Refining a nanobody against a GntR-type helix-turn-helix protein

The target was an HTH gntR-type domain-containing protein from Streptosporangiales. The site addressed by the binder, a nanobody of 121 residues, was a largely helical surface with adjoining loops. All structures and binding outcomes described here were predicted by computation, and none came from an assay.

Target sequence: MSPRSTPWGTYAQIADALRTRITDGDLAPGSPLPSEAALGQEFGVSRTTIRRALASLESEKLIRPLPGTGRVVCDPDGQEDGSTQQPQYRRIATDLRAQITDGVLAPGAALPSEAAIVQTYQVSRGTARQALSDLEGAGLIRSVHGKGRFVRGPENPSR

Starting nanobody: QWQLVESGGGLVQAGGSLRLSCTASGFDFSKAMMGWYRQTAGNEREWVALISRLGSPYYADSVKGRFTISRDNAKNTVYLQMNSLKPEDTAVYYCTATYGDEETGGDYDYWGQGTPVTVSS

Predicted structure:
């Protein structure tokens, strides 16, 4: 093996490149990274160098191992359960967002109550509330005091 | 005997452009990952860009949209087109190459000697 000519590691370049894709959103939270073999083939480097780059990103909490799959991008808000799964409130919010997008939940329609979400998704009420808060924060739903949460209709256009 | 030769550095006014070139020999360029680092007076080297073996470019946030990395495998040359230059882009720019050897299971890292770029305000 030829000696290296510099203290800067090639793995740091690859880690920086992948970190940029994660922070830009090109690699979404919960999505799997390409395999070590695929990354090695893409970049033209050894599997050992890829593992070091991935270890660097793991130490930064940007990715985590997922048994049987490889590595997945972490949720920026971070769930502390040590699991390789996405936070459940994100999955629930994604499902409800899809229903809004698909028109199953039309503008003005009522969203399921916290209790209904608890039953449907088998989650805690806190998790259900967090999912609804995520949709509200994204501007997709609004709360109506004493009546619940509703899909936002089109807002008045601004010029 | 490997070699990386940088060229194209110099003095340029803010808002201007430069194109750096790095010509490689002594290894199979078509199998190498090529890149650019820079080092300022503060002695920290900063990653700027890389281009994968398969030709996919990647950029640091500080240069994205202003710099373009490309490669010409027929000429064994990697380029860094630097547009909209700012005084904070002043640095010595180093060409890098990484070549993986499947037989040894290791990587070979090569660095050029650097080409200085000065962007005056």
């Amino acid at each position: 093996m030829s000696p290296r000519s510099t203290p800067w590691g090639t793995y740091a370049q690859i880690a920086d490149a992948l970190r940029t894709r994660i922070t830009d959103g090109d690699l979404a939270p919960g999505s799997p990274l390409p395999s070590e073999a695929a990354l090695g083939q893409e970049f033209g480097v050894s599997r050992t160098t890829i593992r070091r780059a991935l270890a660097s990103l793991e130490s930064e909490k940007l990715i985590r191992p997922l048994p049987g799959t490889g590595r997945v991008v972490c949720d920026p808000d971070g769930q502390e359960d040590g699991s390789t799964q996405q936070p459940q409130y994100r999955r629930i919010a994604t499902d409800l967002r899809a229903q809004i997008t698909d028109g199953v939940l039309a503008p003005g329609a009522a969203l399921p109550s916290e209790a209904a979400i608890v039953q449907t998704y088998q989650v805690s009420r806190g998790t259900a509330r967090q999912a609804l808060s995520d949709l509200e924060g994204a501007g997709l739903i609004r709360s109506v005091h004493g009546k619940g949460r509703f899909v936002r209709g089109p807002e008045n256009p601004s010029r | 005997q490997w070699q990386l030769v940088e060229s194209g550095g110099g003095l340029v006014q803010a808002g201007g452009s430069l194109r750096l070139s790095c010509t490689a020999s002594g290894f199979d360029f078509s199998k190498a990952m090529m890149g650019w680092y820079r080092q300022t007076a503060g002695n920290e080297r900063e990653w700027v860009a890389l281009i994968s073996r398969l030709g996919s470019p990647y950029y640091a946030d500080s240069v994205k949209g202003r710099f373009t990395i490309s490669r010409d495998n027929a000429k064994n040359t990697v380029y860094l087109q630097m547009n909209s230059l700012k005084p904070e882009d002043t640095a010595v720019y180093y060409c890098t190459a990484t070549y993986g050897d499947e037989e040894t299971g290791g990587d070979y890292d090569y660095w050029g000697q650097g080409t200085p770029v000065t962007v005056s305000s």

Residues are numbered sequentially along each chain, without an antibody numbering scheme. The site included helical target residues from T10 to D24 and from Q41 to F43, followed by the loop from G44 to S46. In the starting model, the nanobody's CDR2 gathered around target E42 and F43, while its CDR3 reached target T10 and the loop. Binder M33, in CDR1, lay against target I14 and F43, and framework residues Y37 and W47 met target Q13. Each round altered the current lead, meaning the best design up to that point.

Round 1. Carrying G100L in CDR3, the nanobody was predicted to be a stronger binder than the starting design. The glycine had formed a backbone-to-backbone hydrogen bond with target G44. Leucine gave up that bond and rested against target V45 and S46. Covering the nonpolar valine with an aliphatic side chain was probably worth more than the lost bond, and G100L was carried forward.

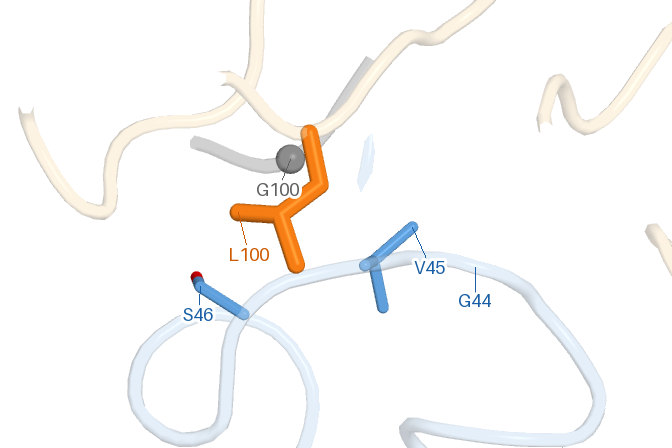
G100L is shown beside target G44, V45 and S46, with the old side chain in gray, the new one in orange and target residues in blue. Throughout, dashed lines are the polar contacts of just the one model drawn; some don't hold up in repeat predictions, and the text doesn't count them.

Round 2. R53H in CDR2 weakened predicted binding to the target. Arginine had hydrogen-bonded to the backbone of target Q41, paired its own backbone with that of E42, and touched G44. Histidine bonded to the backbone of all three, but neighboring binder L54 lost its backbone bond to E42. The new contacts may have come at the expense of the loop's overall fit, so the arginine stayed.

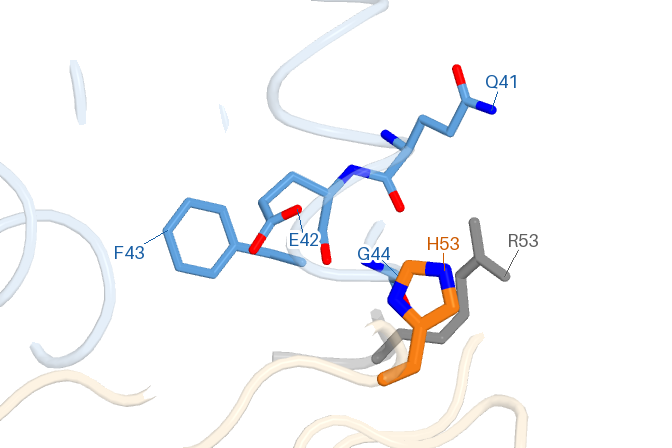
R53H is shown with target Q41 through G44, the old binder superimposed on the new pose.

Round 3. It seemed from the prediction that Y58V, placed in CDR2 of the current lead, was highly unfavorable to binding. Tyrosine had lain against target A17, R21 and F43, bridging two helical stretches. With valine, the nanobody could not be placed reliably on the target. A short, branched side chain probably could not span the surface that the ring had covered, and the change was dropped.

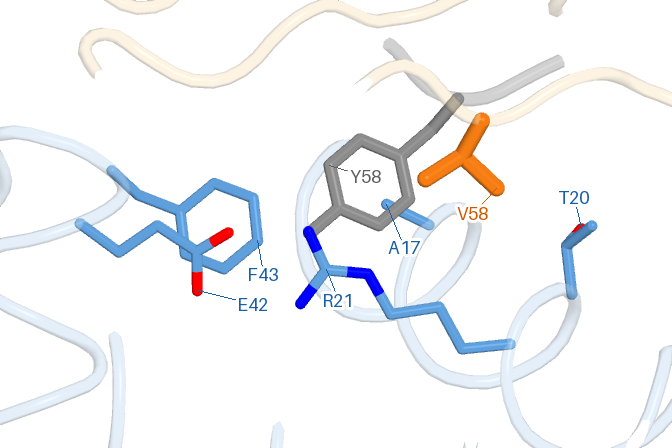
Y58V is shown among target A17, T20, R21, E42 and F43.

Round 4. Owing to Y58L, the modelled complex weakened greatly. Leucine reaches farther than valine, yet no dependable binding arrangement emerged. This suggested that nonpolar character alone could not replace the tyrosine, whose flat ring was well suited to lie against target A17, R21 and F43. The current lead kept Y58.

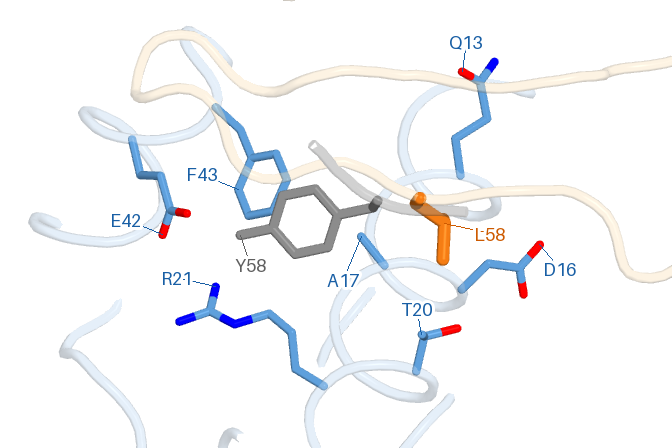
Y58L is shown with nearby target residues, including A17, R21 and F43.

Round 5. Introducing S52N into CDR2 lowered the nanobody's predicted affinity. Serine had sat against target E42 and F43. Asparagine kept both contacts and added a hydrogen bond to E42, but binder L54 and S56 each lost their own bond to that residue. The larger side chain apparently disturbed its neighbors' hold on the glutamate, and it was not kept.

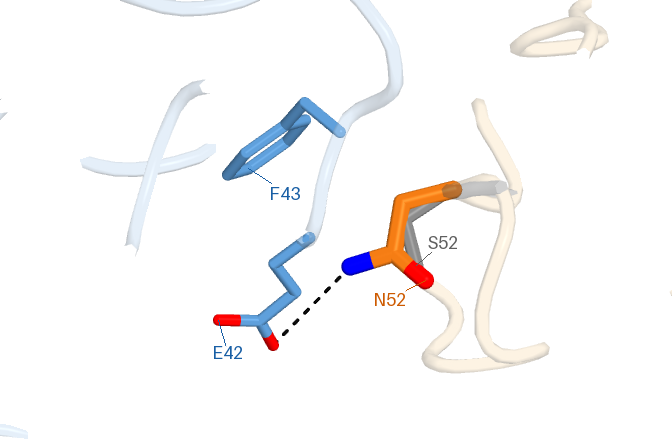
S52N is shown beside target E42 and F43, with the old binder overlaid on the new pose.

Round 6. Following Y58I, the complex was computed to be far less stable. No trustworthy pose was found in which to compare isoleucine's contacts with those of tyrosine at target A17, R21 and F43. Another aliphatic replacement had fallen short, which pointed to a need for the ring's size or shape. Tyrosine remained.

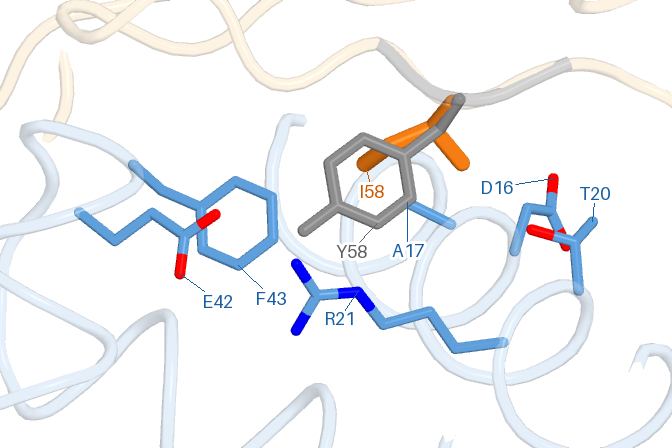
Y58I is overlaid on the earlier design's pose, near target residues including A17, R21 and F43.

Round 7. Carrying L100T, the nanobody was expected to bind more weakly than the current lead. Threonine exchanged leucine's packing against target V45 and S46 for a hydrogen bond to the S46 backbone. Elsewhere, binder R53 gained a bond to target Q41, and binder R45 lost contact with target W8. As with the original glycine, a hydrogen bond at position 100 seemed less useful than nonpolar packing. Leucine was retained.

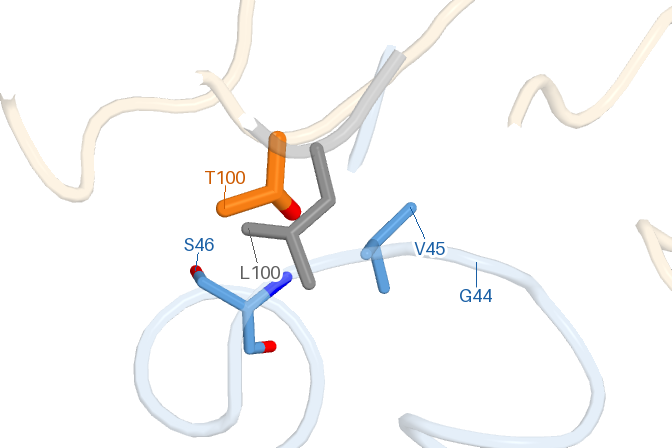
L100T is shown next to target G44, V45 and S46.

Round 8. R53E in CDR2 and T98Y in CDR3 together sharply weakened predicted binding. Binder R53 had held the target backbone at Q41 and E42, while T98 had touched and hydrogen-bonded to target T10. The variant had no reliable placement. Glutamate may have been repelled by target E42, or tyrosine may have been too bulky, but the two effects could not be separated. Both changes were discarded.

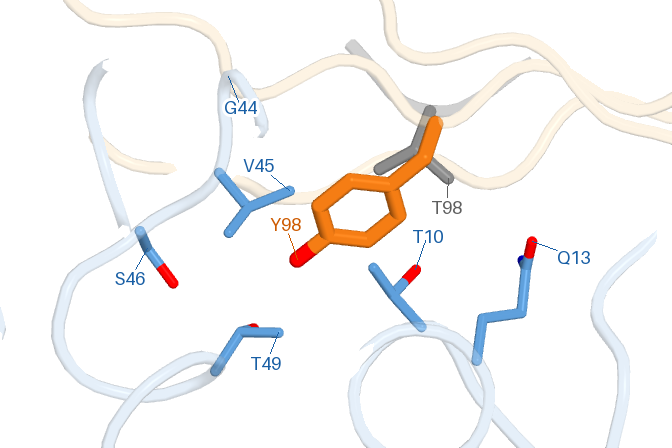
T98Y is overlaid on the earlier design's pose, with target T10, Q13, G44, V45, S46 and T49.

Round 9. It seemed that Y99V, placed in CDR3 of the current lead, was favorable to predicted binding. Neither tyrosine nor valine made a consistent contact with the target, so the contacts did not explain the gain. Y99V joined G100L in the current lead.

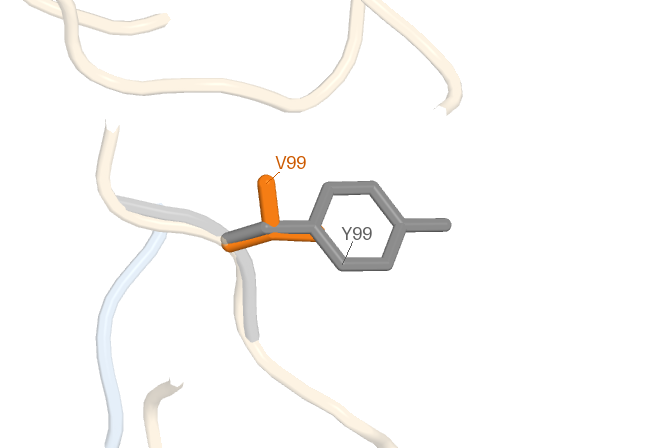
Y99V is shown with no target residue close enough to be drawn.

Round 10. Owing to P57T in CDR2 and D109E in CDR3, the modelled complex strengthened. Proline had only grazed target R21, whereas threonine engaged it through a backbone hydrogen bond. Aspartate had hydrogen-bonded to target T10. Glutamate, longer by a methylene group, kept that bond, reached the T10 backbone as well, and settled against G9 and T10. Binder R53 also gained a backbone bond to target F43, while binder L50 lost contact with target A17. Either change could have supplied the benefit, and both were carried forward.

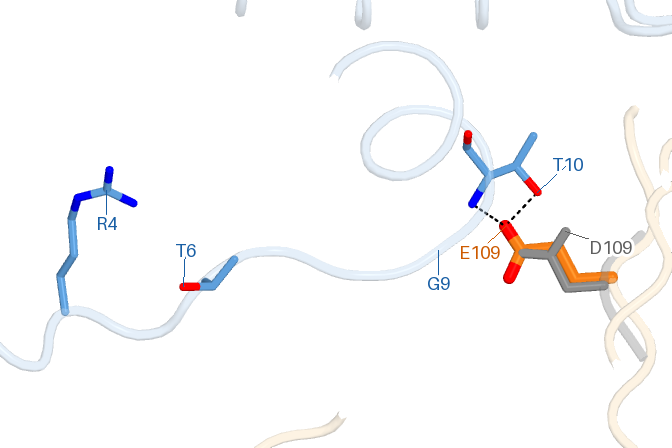
D109E is shown with target R4, T6, G9 and T10.

Round 11. Introducing Y58P into the nanobody greatly lowered its computed affinity. Tyrosine had still bridged target A17, R21 and F43, and with proline the binding arrangement became uncertain. Loss of the ring was again a likely cause, perhaps compounded by proline's restriction of the backbone. The change was rejected.

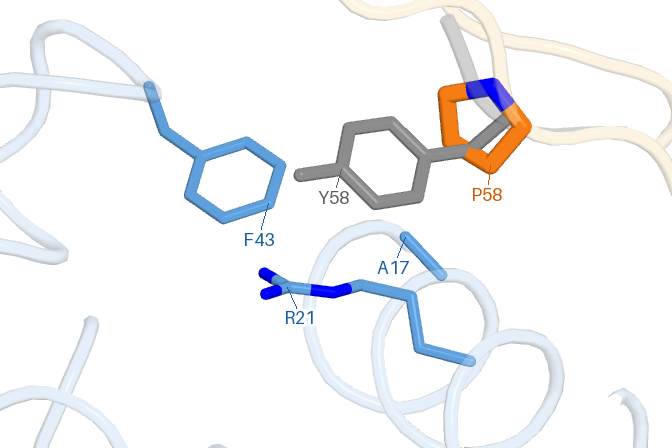
Y58P is shown beside target A17, R21 and F43.

Round 12. Following T98L, the predicted complex was much less stable. Threonine's packing and hydrogen bond with target T10 disappeared, leucine leaned on target V45 instead, and the nanobody shifted on the target. Binder Y108 picked up a contact with target S5, while R53 lost its backbone bond to target F43. Position 98 appeared to need a small polar side chain, which was also consistent with round 8. Threonine stayed.

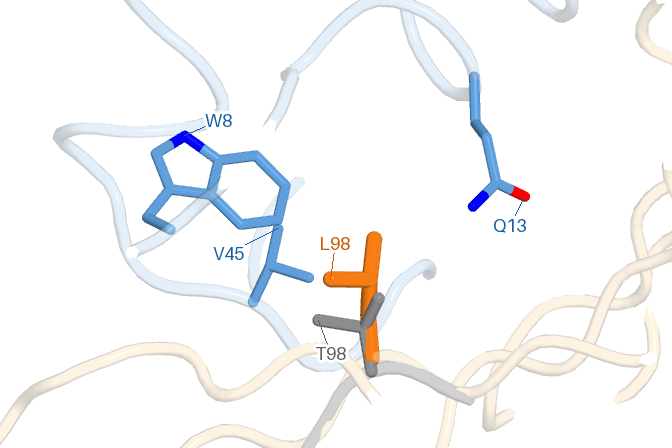
T98L is shown with target W8, Q13 and V45, the old binder superimposed on the new pose.

Round 13. Carrying E109T, the nanobody was predicted to be a weaker binder than the current lead. Threonine still hydrogen-bonded to target T10, but lacked glutamate's bond to the T10 backbone and its packing against G9 and T10. The bonds from binder T98 to target T10 and from binder R53 to target F43 were also lost. Glutamate's reach probably mattered here, and it was kept.

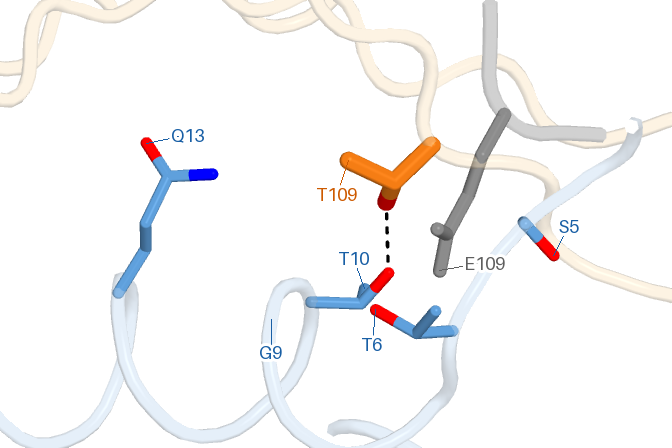
E109T is shown among target S5, T6, G9, T10 and Q13.

Round 14. S52H greatly weakened modelled binding to the target. In the current lead, serine had hydrogen-bonded to both the side chain and the backbone of target E42. Histidine still touched E42 and F43 but made neither bond. Binder R53 also lost its backbone pairing with target E42 and F43, as did L54 with E42. As with asparagine, extra bulk seemed to disrupt the close fit of CDR2, so serine remained.

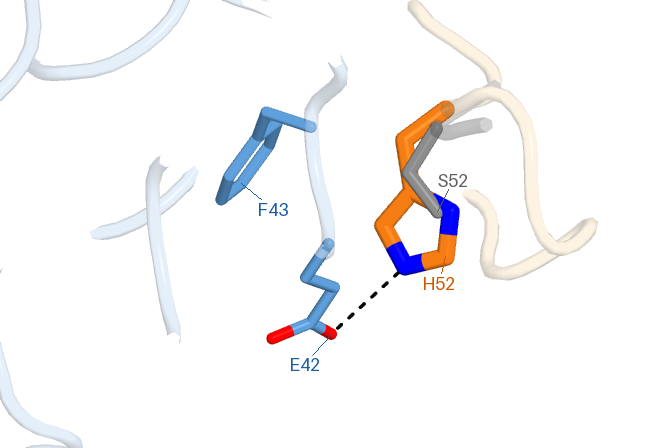
S52H is shown next to target E42 and F43.

Round 15. It seemed from the prediction that L50G and L54S, placed together in CDR2, were strongly unfavorable to binding. Binder L50 had rested against target Q13 and F43, and L54 had lain against target E42 while bonding to its backbone. The variant gave no convincing pose. Removing both leucine side chains probably stripped away useful packing, although neither change could be blamed individually. Neither was kept.

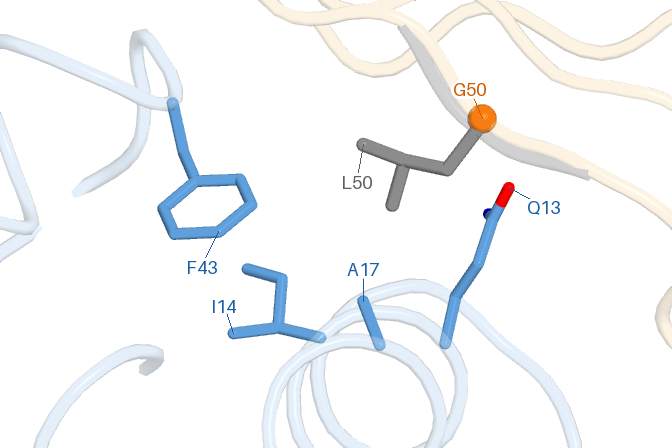
L50G is overlaid on the earlier design's pose, with target Q13, I14, A17 and F43.

The best design overall was the lead from round 10, which carried P57T, Y99V, G100L and D109E. It was predicted to bind far better than the starting nanobody, with moderate confidence in the modelled interface.

Final nanobody: QWQLVESGGGLVQAGGSLRLSCTASGFDFSKAMMGWYRQTAGNEREWVALISRLGSTYYADSVKGRFTISRDNAKNTVYLQMNSLKPEDTAVYYCTATVLDEETGGDYEYWGQGTPVTVSS

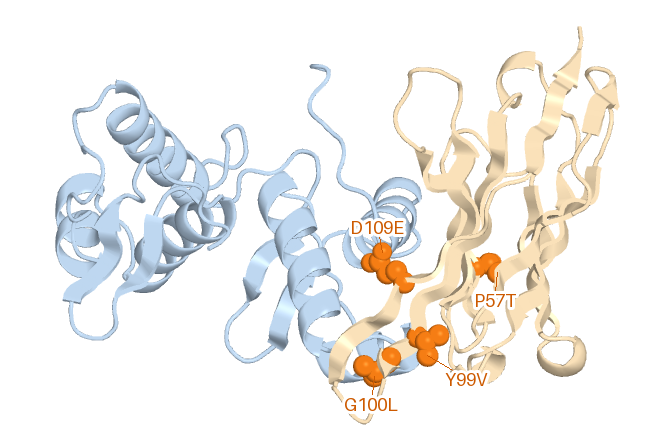
The whole final complex is shown with the target in pale blue, the binder in pale orange and the side chains that differ from the start as orange spheres.

Taken together, the predictions favored a binder whose CDR2 fitted closely around target E42 and F43. This meant a small serine at binder position 52, backbone hydrogen bonds from R53 and L54, and a tyrosine at 58 spanning target A17, R21 and F43. In CDR3 they favored a small, hydrogen-bonding threonine at 98 and a long glutamate at 109, both engaging target T10, with a nonpolar leucine at 100 against target V45 and S46. Valine at 99 helped for no evident reason, and threonine at 57 was tested only as part of a pair.

Other binder residues supported the final interface without being tested. These included M33 against target I14 and F43, W47 along the helix from target Q13 to T20, K64 in a salt bridge with target D24, and D107 bonded to target S46 and T49.

The predictions disfavored aliphatic residues or proline at binder position 58, larger side chains at 52, histidine at 53, leucine at 98, and threonine at 100 or 109. They also disfavored pairing R53E with T98Y, and shrinking L50 and L54 together. At positions 52, 53 and 100, a new hydrogen bond did not improve predicted binding when it came at the cost of existing packing or a neighbor's bonds.